# Nanobody substitutions against a Hydrotalea receiver domain

The target is a response regulator receiver domain-containing protein from Hydrotalea.

Target sequence: MIITKSERKYMAKNLKVLLIDDSTIILTVMSEVLSTVPCVSSIKTSSAPVQALQTIEEFKPDVLLLDINMPEKNGIEVLKEVKENYPEVKVIMLTNHSTEYYRNTCFNIGAYQFIDKANEFDKIAPIMEKISTEADGILNAN

Starting nanobody, numbered sequentially rather than by an antibody scheme: DVQLQESGGGLVQAGGSLRLSCAASGSTGRILIMGWWRQAPGKEREFVARIVLKSITTLADSVKGRFTISIDSAENTLALQMNRLKPEDTAVYYCFADDFNKYWGQGTQVTVSS

Computed backbone of the complex, before any changes:
């Protein structure tokens, strides 16, 4: 089957998304939002931040949505470990309260984006679409 | 603080239809999830349907194709349209809302006679 140039643009990269958050309502809401995004092909949720690297190795996500404030392990610590061991994974930090301190710290470590999970649910789809096109979401016709 | 008031329950013959409504009042601006759960006598409360961020709907497998959940865009009034009702749908139906705190209505009885 020969895929036309127009069809290759339509076949943007399908993203695998891992969500780590200890809040049941956030896991539910974010999963529902992500399931409406066409470029998201699979979603895995976890409330176990201490197992983040193992989960990443097994699931092989393109994108990690990562809560900052988790009782078992701080999300900034997880961010550091992920960027050291899986630098290709795009990490989007989630927070209940957006502060310049948390925002600057996360970006300096290598976070791709920072989202206020109480007020910015509408930013999820545009961010996924941006990642999809940046990660060669348009298949090369060659 | 959110208050939920259900209406529309009643007695209906198998194969019939009912439409439940739930009016939400109070501090409703931060509600992330609204939905319906039901409880038959002697059974645990079970999920029926939810709507997330006023737009994303999910239905339990047992009611897919028969029930539709919706929300009035101008009001915080949640609806459950129930078609092709079965005796197994007999239960008290509870409106539910979640804004990081969980809120329940008092429930409305639905009885489906064979």
């Amino acid at each position: 089957m020969i895929i036309t140039k127009s069809e290759r643009k339509y076949m943007a990269k399908n993203l695998k998304v891992l969500l780590i958050d200890d809040s049941t309502i956030i896991l539910t809401v974010m999963s529902e939002v992500l399931s409406t995004v066409p470029c998201v092909s699979s979603i895995k949720t976890s409330s176990a931040p201490v197992q983040a690297l193992q989960t990443i190795e097994e699931f092989k996500p393109d994108v990690l949505l990562l809560d900052i404030n988790m009782p078992e392990k701080n999300g900034i610590e997880v961010l550091k470990e992920v960027k050291e061991n899986y630098p290709e994974v795009k990490v989007i930090m989630l927070t209940n309260h957006s502060t310049e301190y948390y925002r600057n710290t996360c970006f300096n470590i290598g976070a791709y984006q920072f989202i206020d999970k109480a007020n910015e649910f509408d930013k999820i789809a545009p961010i996924m679409e941006k990642i999809s096109t940046e990660a060669d979401g348009i298949l090369n016709a060659n | 603080d959110v208050q939920l008031q259900e209406s529309g329950g009643g007695l209906v013959q198998a194969g019939g239809s009912l439409r439940l409504s739930c009016a939400a009042s109070g501090s409703t601006g931060r509600i992330l999830i609204m939905g319906w759960w039901r409880q038959a006598p002697g059974k645990e409360r079970e999920f029926v349907a939810r709507i997330v961020l006023k737009s994303i709907t999910t239905l339990a497998d047992s009611v897919k194709g028969r029930f539709t959940i919706s929300i009035d865009s101008a009001e915080n009034t949640l609806a459950l349209q129930m078609n092709r009702l079965k005796p197994e749908d007999t239960a008290v139906y509870y409106c539910f809302a979640d804004d990081f705190n969980k809120y329940w209505g008092q429930g409305t009885q639905v009885t489906v006679s064979s």

All structures and binding outcomes here are computed predictions, not measurements.

## CDR1 and CDR3 at the rim

With binder arginine 30 changed to methionine and aspartate 99 to tyrosine, predicted binding is weaker than for the starting design, which remains the incumbent. Arg30 has no lasting target contact and Asp99 only grazes target Ile25. The mutant cannot be placed reliably, and these sparse contacts do not explain the loss.

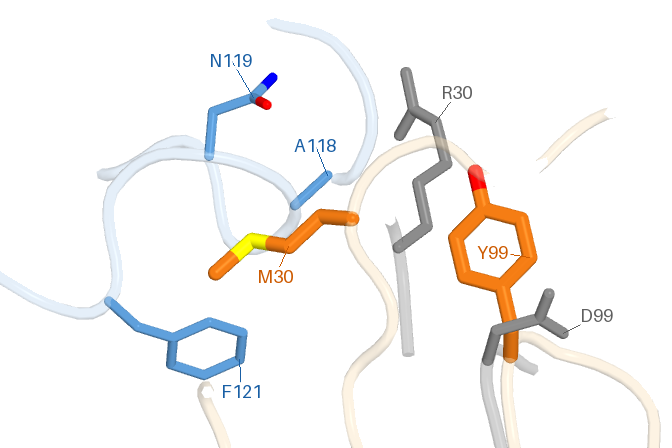
Arginine 30 to methionine and aspartate 99 to tyrosine, with old side chains gray, new ones orange, and target Ala118, Asn119 and Phe121 blue. In every panel, a dashed line is a polar contact in that particular model; a bond that most other predictions lack is treated as absent in the text.

## CDR2 and target Glu32

Following substitution of lysine 54 to arginine and threonine 58 to arginine, the complex shows greatly improved predicted binding. Binder Thr58 hydrogen-bonds to target Glu32, whereas the longer, positive Arg58 lies against that glutamate and forms a salt bridge. Position 54 has no persistent contact either way, so Arg58 is the more visible explanation, though it is not tested alone. Both substitutions carry forward.

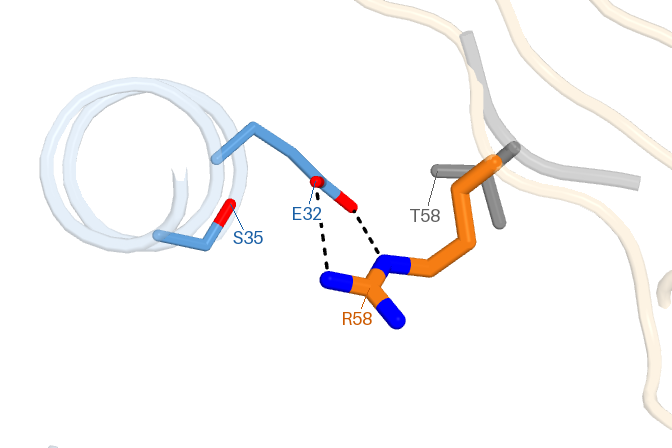
Threonine 58 to arginine, with target Glu32 and Ser35.

Versus the incumbent, the mutant taking arginine 50 to asparagine and aspartate 98 to glutamate is predicted to be much the weaker binder. Binder Arg50 touches target Thr28 and pairs with the charge of Glu32, while binder Asp98 meets target Ile25. No dependable arrangement emerges, but short, neutral asparagine could not keep the salt bridge.

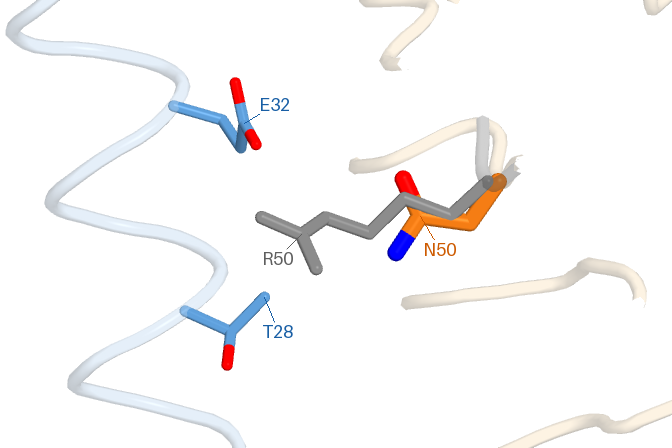
Arginine 50 to asparagine, overlaid on the incumbent's pose, with target Thr28 and Glu32.

## The nonpolar patch around target Ile25 and Val29

For leucine 53 to methionine with phenylalanine 100 to leucine, the prediction is this: far worse binding. Binder Leu53 rests against target Val29 and Phe121, and binder Phe100 covers target Ile25 and Ile26. The mutant's placement is uncertain. Both replacements are nonpolar, which suggests that shape matters as well as hydrophobicity.

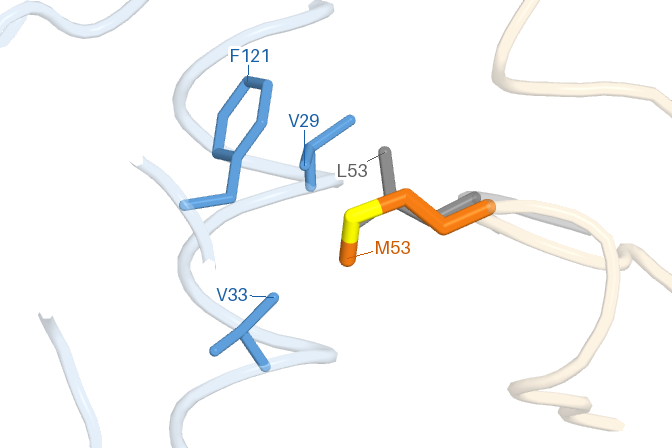
Leucine 53 to methionine, overlaid on the incumbent's pose, with target Val29, Val33 and Phe121.

The mutant changing isoleucine 33 to phenylalanine and valine 52 to tyrosine is expected to bind far less avidly than the incumbent. Binder Ile33 fits against target Ile25, Thr28 and Val29, and binder Val52 against target Val29 and Glu32. No convincing complex forms, perhaps because rings are too bulky this close to the helix.

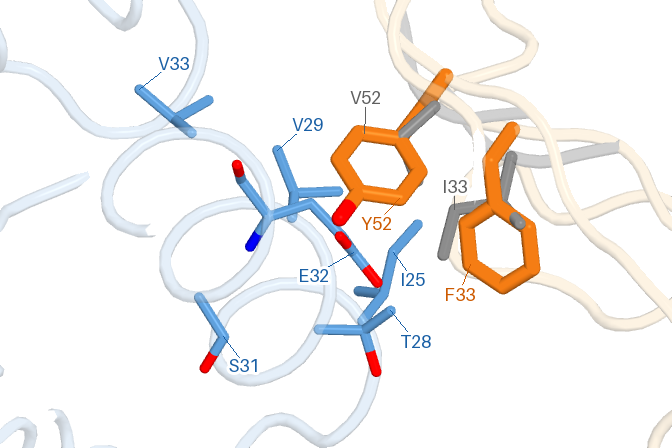
Isoleucine 33 to phenylalanine and valine 52 to tyrosine, overlaid on the incumbent's pose, with target Ile25, Thr28, Val29 and Glu32.

With glycine 29 changed to serine and phenylalanine 100 to glycine, modelled binding is much weaker than for the incumbent. Binder Gly29 makes no regular contact, while glycine at 100 removes the ring covering target Ile25 and Ile26. Lost nonpolar burial is a plausible cause, although the mutant has no trustworthy structure.

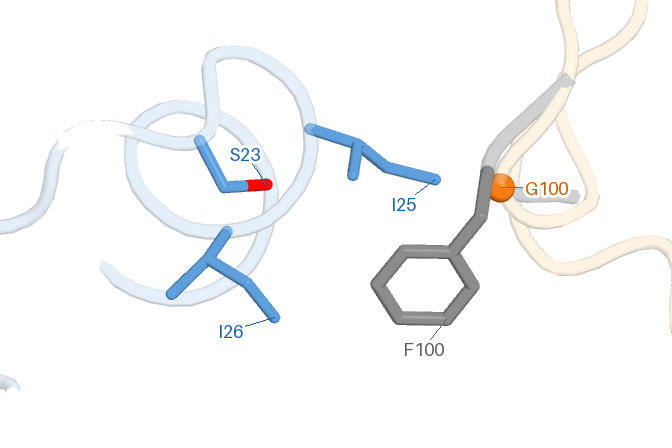
Phenylalanine 100 to glycine, overlaid on the incumbent's pose, with target Ser23, Ile25 and Ile26.

Following substitution of isoleucine 33 to histidine and valine 52 to phenylalanine, predicted binding is severely impaired. Rings again replace the compact binder side chains that meet target Val29, and again the docking is unresolved. Crowding would fit both mutants, but neither reveals which position is responsible.

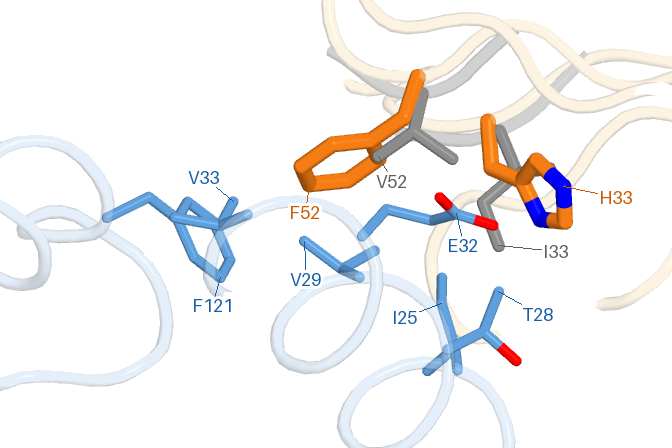
Isoleucine 33 to histidine and valine 52 to phenylalanine, overlaid on the incumbent's pose, with target Ile25, Val29 and Glu32.

## Binder position 50 and the flanking loops

Versus the incumbent, the mutant taking leucine 32 to lysine and arginine 50 to lysine is the weaker binder in the model. Binder Lys32 keeps leucine's contact with target Ile25 but loses Val29. Binder Lys50 keeps the salt bridge to target Glu32 but loses Thr28. Preserving the charge pair seems insufficient when the surrounding packing thins.

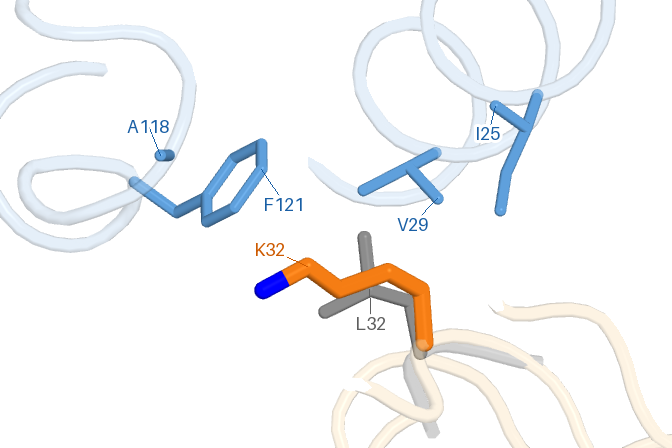
Leucine 32 to lysine, with target Ile25, Val29, Ala118 and Phe121.

For arginine 50 to serine with aspartate 99 to glutamate, the computed result is much poorer binding. Serine is probably too short to reproduce binder Arg50's contacts with target Thr28 and Glu32, while binder Asp99 has only a glancing touch on target Ile25 to lose. Without a reliable mutant structure, this remains an inference.

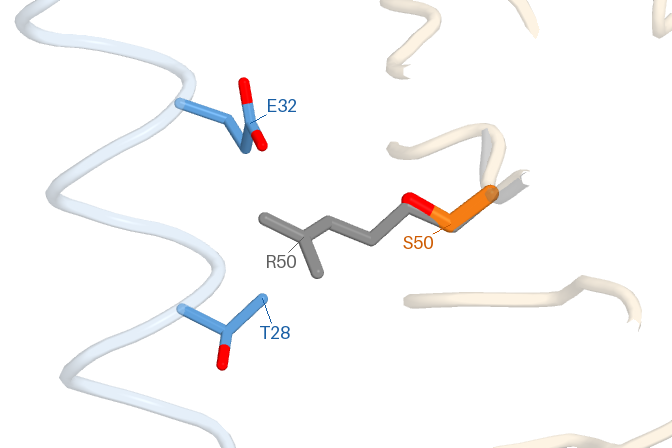
Arginine 50 to serine, overlaid on the incumbent's pose, with target Thr28 and Glu32.

The mutant changing arginine 50 to histidine and aspartate 98 to glycine is expected to bind more avidly than the incumbent. Binder His50 leans on target Glu32 and hydrogen-bonds to it, replacing the salt bridge, and binder Gly98 only brushes target Ile25. Elsewhere, binder Phe96 reaches target Ile25, binder Phe100 meets target Asn96, and binder Lys102 hydrogen-bonds to target Thr24. In exchange, binder Leu32 leaves target Ile25 and Val29, and binder Ile33 leaves target Thr28. Removing a carboxylate beside a nonpolar residue may let CDR3 settle differently, though the effects are not separated. Both substitutions join the incumbent.

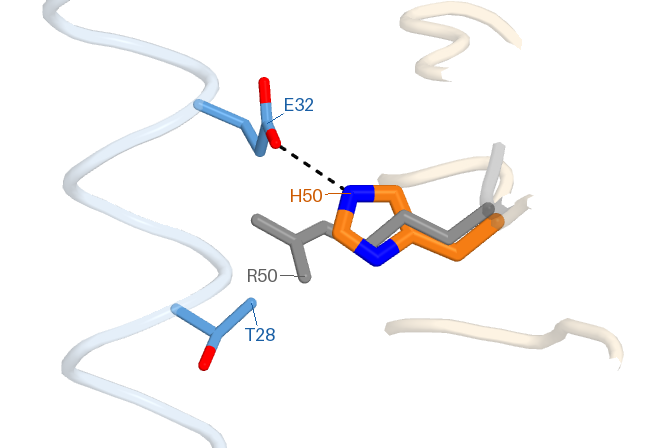
Arginine 50 to histidine, with target Thr28 and Glu32.

## Along the target helix

With isoleucine 56 changed to histidine and arginine 58 to lysine, predicted binding is far weaker than for the incumbent. Binder Ile56 spans target Glu32, Val33 and Thr36, of which histidine retains only Thr36. Binder Lys58 keeps the salt bridge to target Glu32 without arginine's close packing. Reduced coverage of the helix probably contributes.

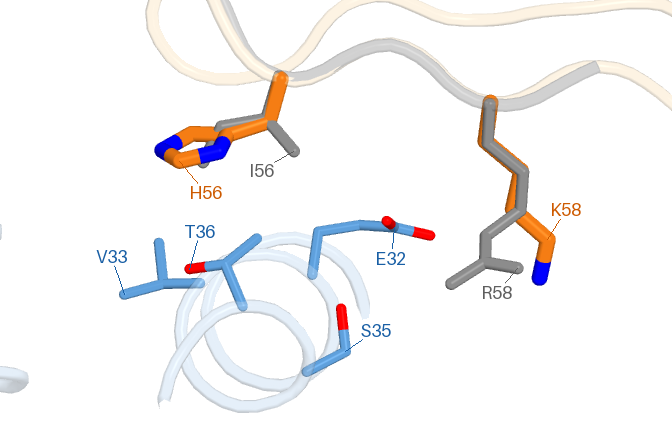
Isoleucine 56 to histidine and arginine 58 to lysine, with target Glu32, Val33, Ser35 and Thr36.

Following substitution of isoleucine 33 to valine and arginine 58 to lysine, the modelled complex shows impaired binding. Here binder Lys58 preserves both the packing and the salt bridge with target Glu32. The shorter binder Val33 keeps target Ile25 but loses Val29, a possible cause, even though binder Leu32 regains target Ile25.

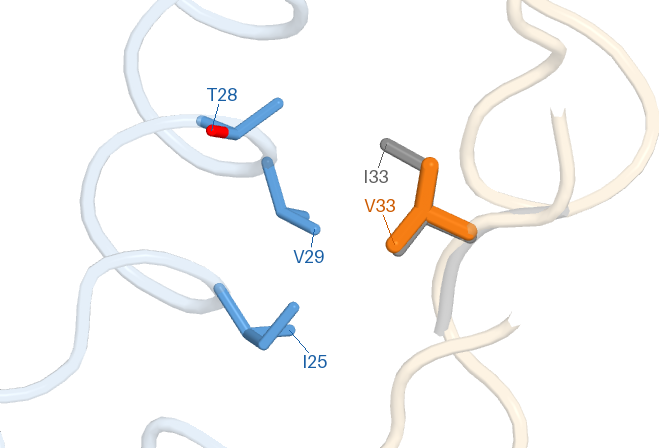
Isoleucine 33 to valine, with target Ile25, Thr28 and Val29.

Versus the incumbent, the mutant taking isoleucine 33 to alanine and aspartate 99 to tryptophan is predicted to be a far weaker binder. Its position on the target is unclear. Alanine likely forfeits binder Ile33's hold on target Ile25 and Val29, while tryptophan adds bulk where binder Asp99 scarcely reaches the target.

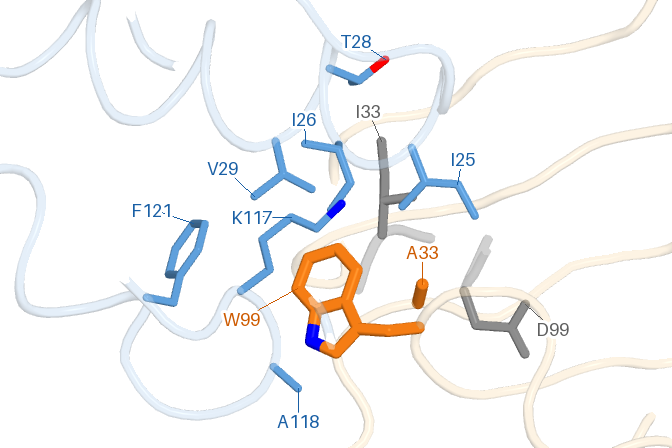
Isoleucine 33 to alanine and aspartate 99 to tryptophan, with target Ile25, Val29, Lys117 and Phe121.

## Target Phe121 and the adjoining helix

For leucine 53 to phenylalanine with phenylalanine 100 to aspartate, the prediction comes out much worse for binding. The nanobody shifts: its Phe53 keeps target Phe121 but trades Val29 for Ile26, Met30 and Lys117. Binder Asp100 loses the ring's contacts with target Ile26 and Asn96. Binder Arg30 and Leu32 now reach target Asn96, and Arg30 forms a salt bridge with target Asp116. These gains apparently cannot offset the losses, which include binder Ile33 leaving target Val29 and binder His50 losing its hydrogen bond.

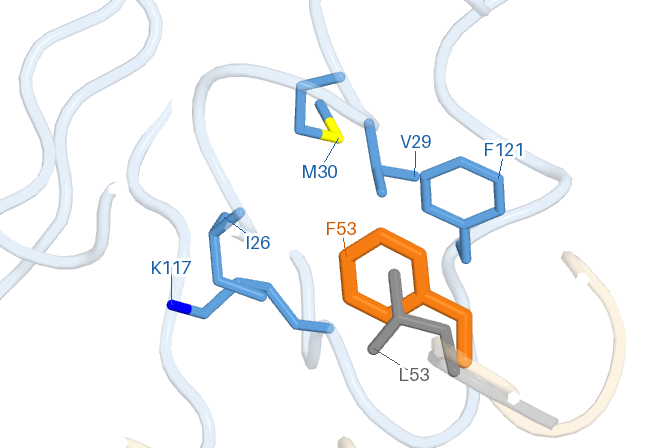
Leucine 53 to phenylalanine, with the incumbent overlaid on the mutant's pose, and target Ile26, Val29, Met30, Lys117 and Phe121.

The mutant changing isoleucine 56 to asparagine and arginine 58 to histidine is expected to bind much less avidly than the incumbent. It has no well-defined placement. Polar asparagine probably replaces binder Ile56 poorly against target Glu32, Val33 and Thr36, and mostly neutral histidine is unlikely to sustain binder Arg58's salt bridge.

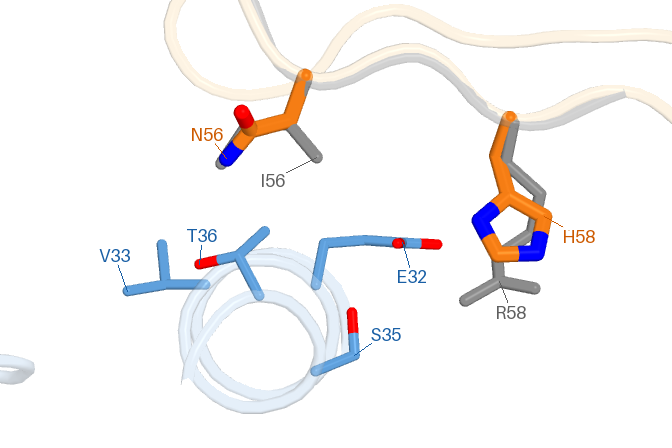
Isoleucine 56 to asparagine and arginine 58 to histidine, overlaid on the incumbent's pose, with target Glu32, Val33 and Thr36.

With leucine 53 changed to methionine and glycine 98 to alanine, computed binding is far weaker than for the incumbent. Binder Met53 retains target Val29 and Phe121. Binder Ala98 presses against target Ile25, while binder Ile33 and Phe96 lose that residue and binder Phe100 loses target Ile26. Binder Leu32 and Ile33 regain target Val29 and Thr28, respectively. The added methyl may displace its neighbours, but both mutants containing Met53 fare poorly, so methionine may share the blame.

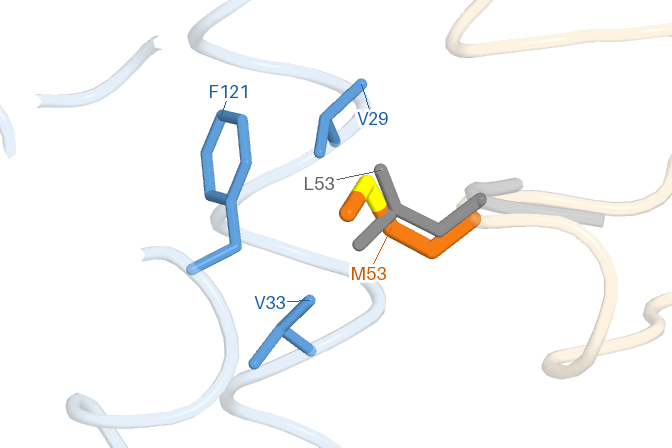
Leucine 53 to methionine, with target Val29, Val33 and Phe121.

Following substitution of leucine 32 to tyrosine and histidine 50 to arginine, predicted binding is greatly impaired. Binder Tyr32 touches target Phe121 as leucine does. Binder Arg50 recovers target Thr28 and the Glu32 salt bridge, but binder Ile33 loses target Val29. Since arginine serves in earlier incumbents, tyrosine's bulk or a mismatch with binder Gly98 may be responsible; the contacts do not settle it.

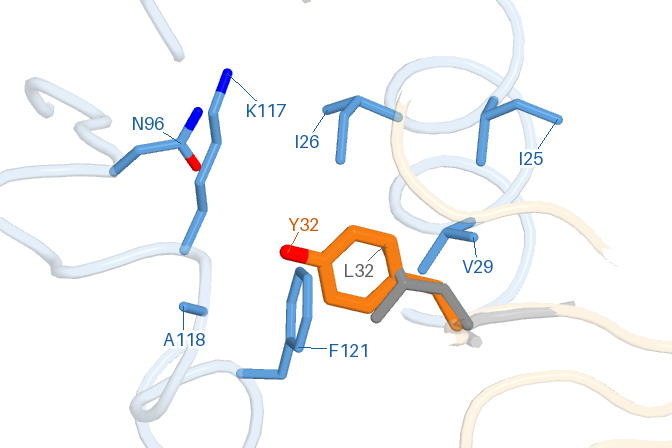
Leucine 32 to tyrosine, with target Ile25, Val29, Asn96 and Phe121.

## The whole interface

The best design carries arginine 50 to histidine, lysine 54 to arginine, threonine 58 to arginine and aspartate 98 to glycine. Its interface is confidently modelled, and its predicted binding is far better than the starting nanobody's.

Final sequence: DVQLQESGGGLVQAGGSLRLSCAASGSTGRILIMGWWRQAPGKEREFVAHIVLRSITRLADSVKGRFTISIDSAENTLALQMNRLKPEDTAVYYCFAGDFNKYWGQGTQVTVSS

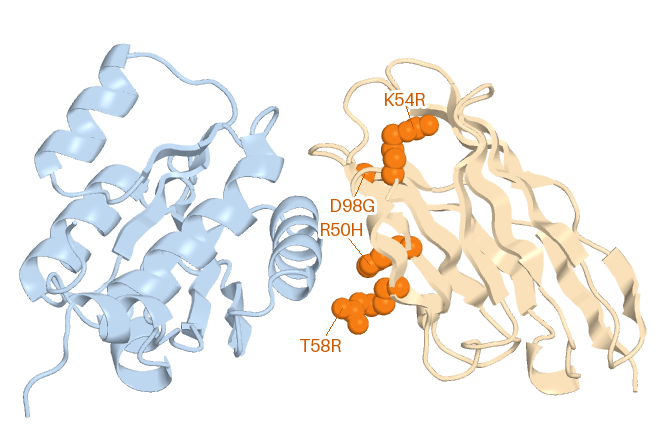
The final complex, with the target pale blue, the binder pale orange and side chains that differ from the start as orange spheres.

The predictions favor a binder that closely covers the target's nonpolar Ile25, Ile26, Val29, Val33 and Phe121 while offering polar partners to its Glu32. On the nanobody, this means branched aliphatic side chains at Leu32, Ile33, Val52, Leu53 and Ile56, and aromatic ones at Phe96 and Phe100. Binder Arg58 supplies the salt bridge and His50 the hydrogen bond to target Glu32, and binder Lys102 hydrogen-bonds to target Thr24. The favored binder combination pairs His50 with Gly98, which leaves room beside target Ile25.

The predictions disfavor mutants with rings at binder positions 33 and 52, smaller side chains at 33 or 100, polar residues at 56, asparagine or serine at 50, or replacements for Leu32, Leu53 or Arg58. Because every substitution is tested alongside another, these single-position preferences remain inferences.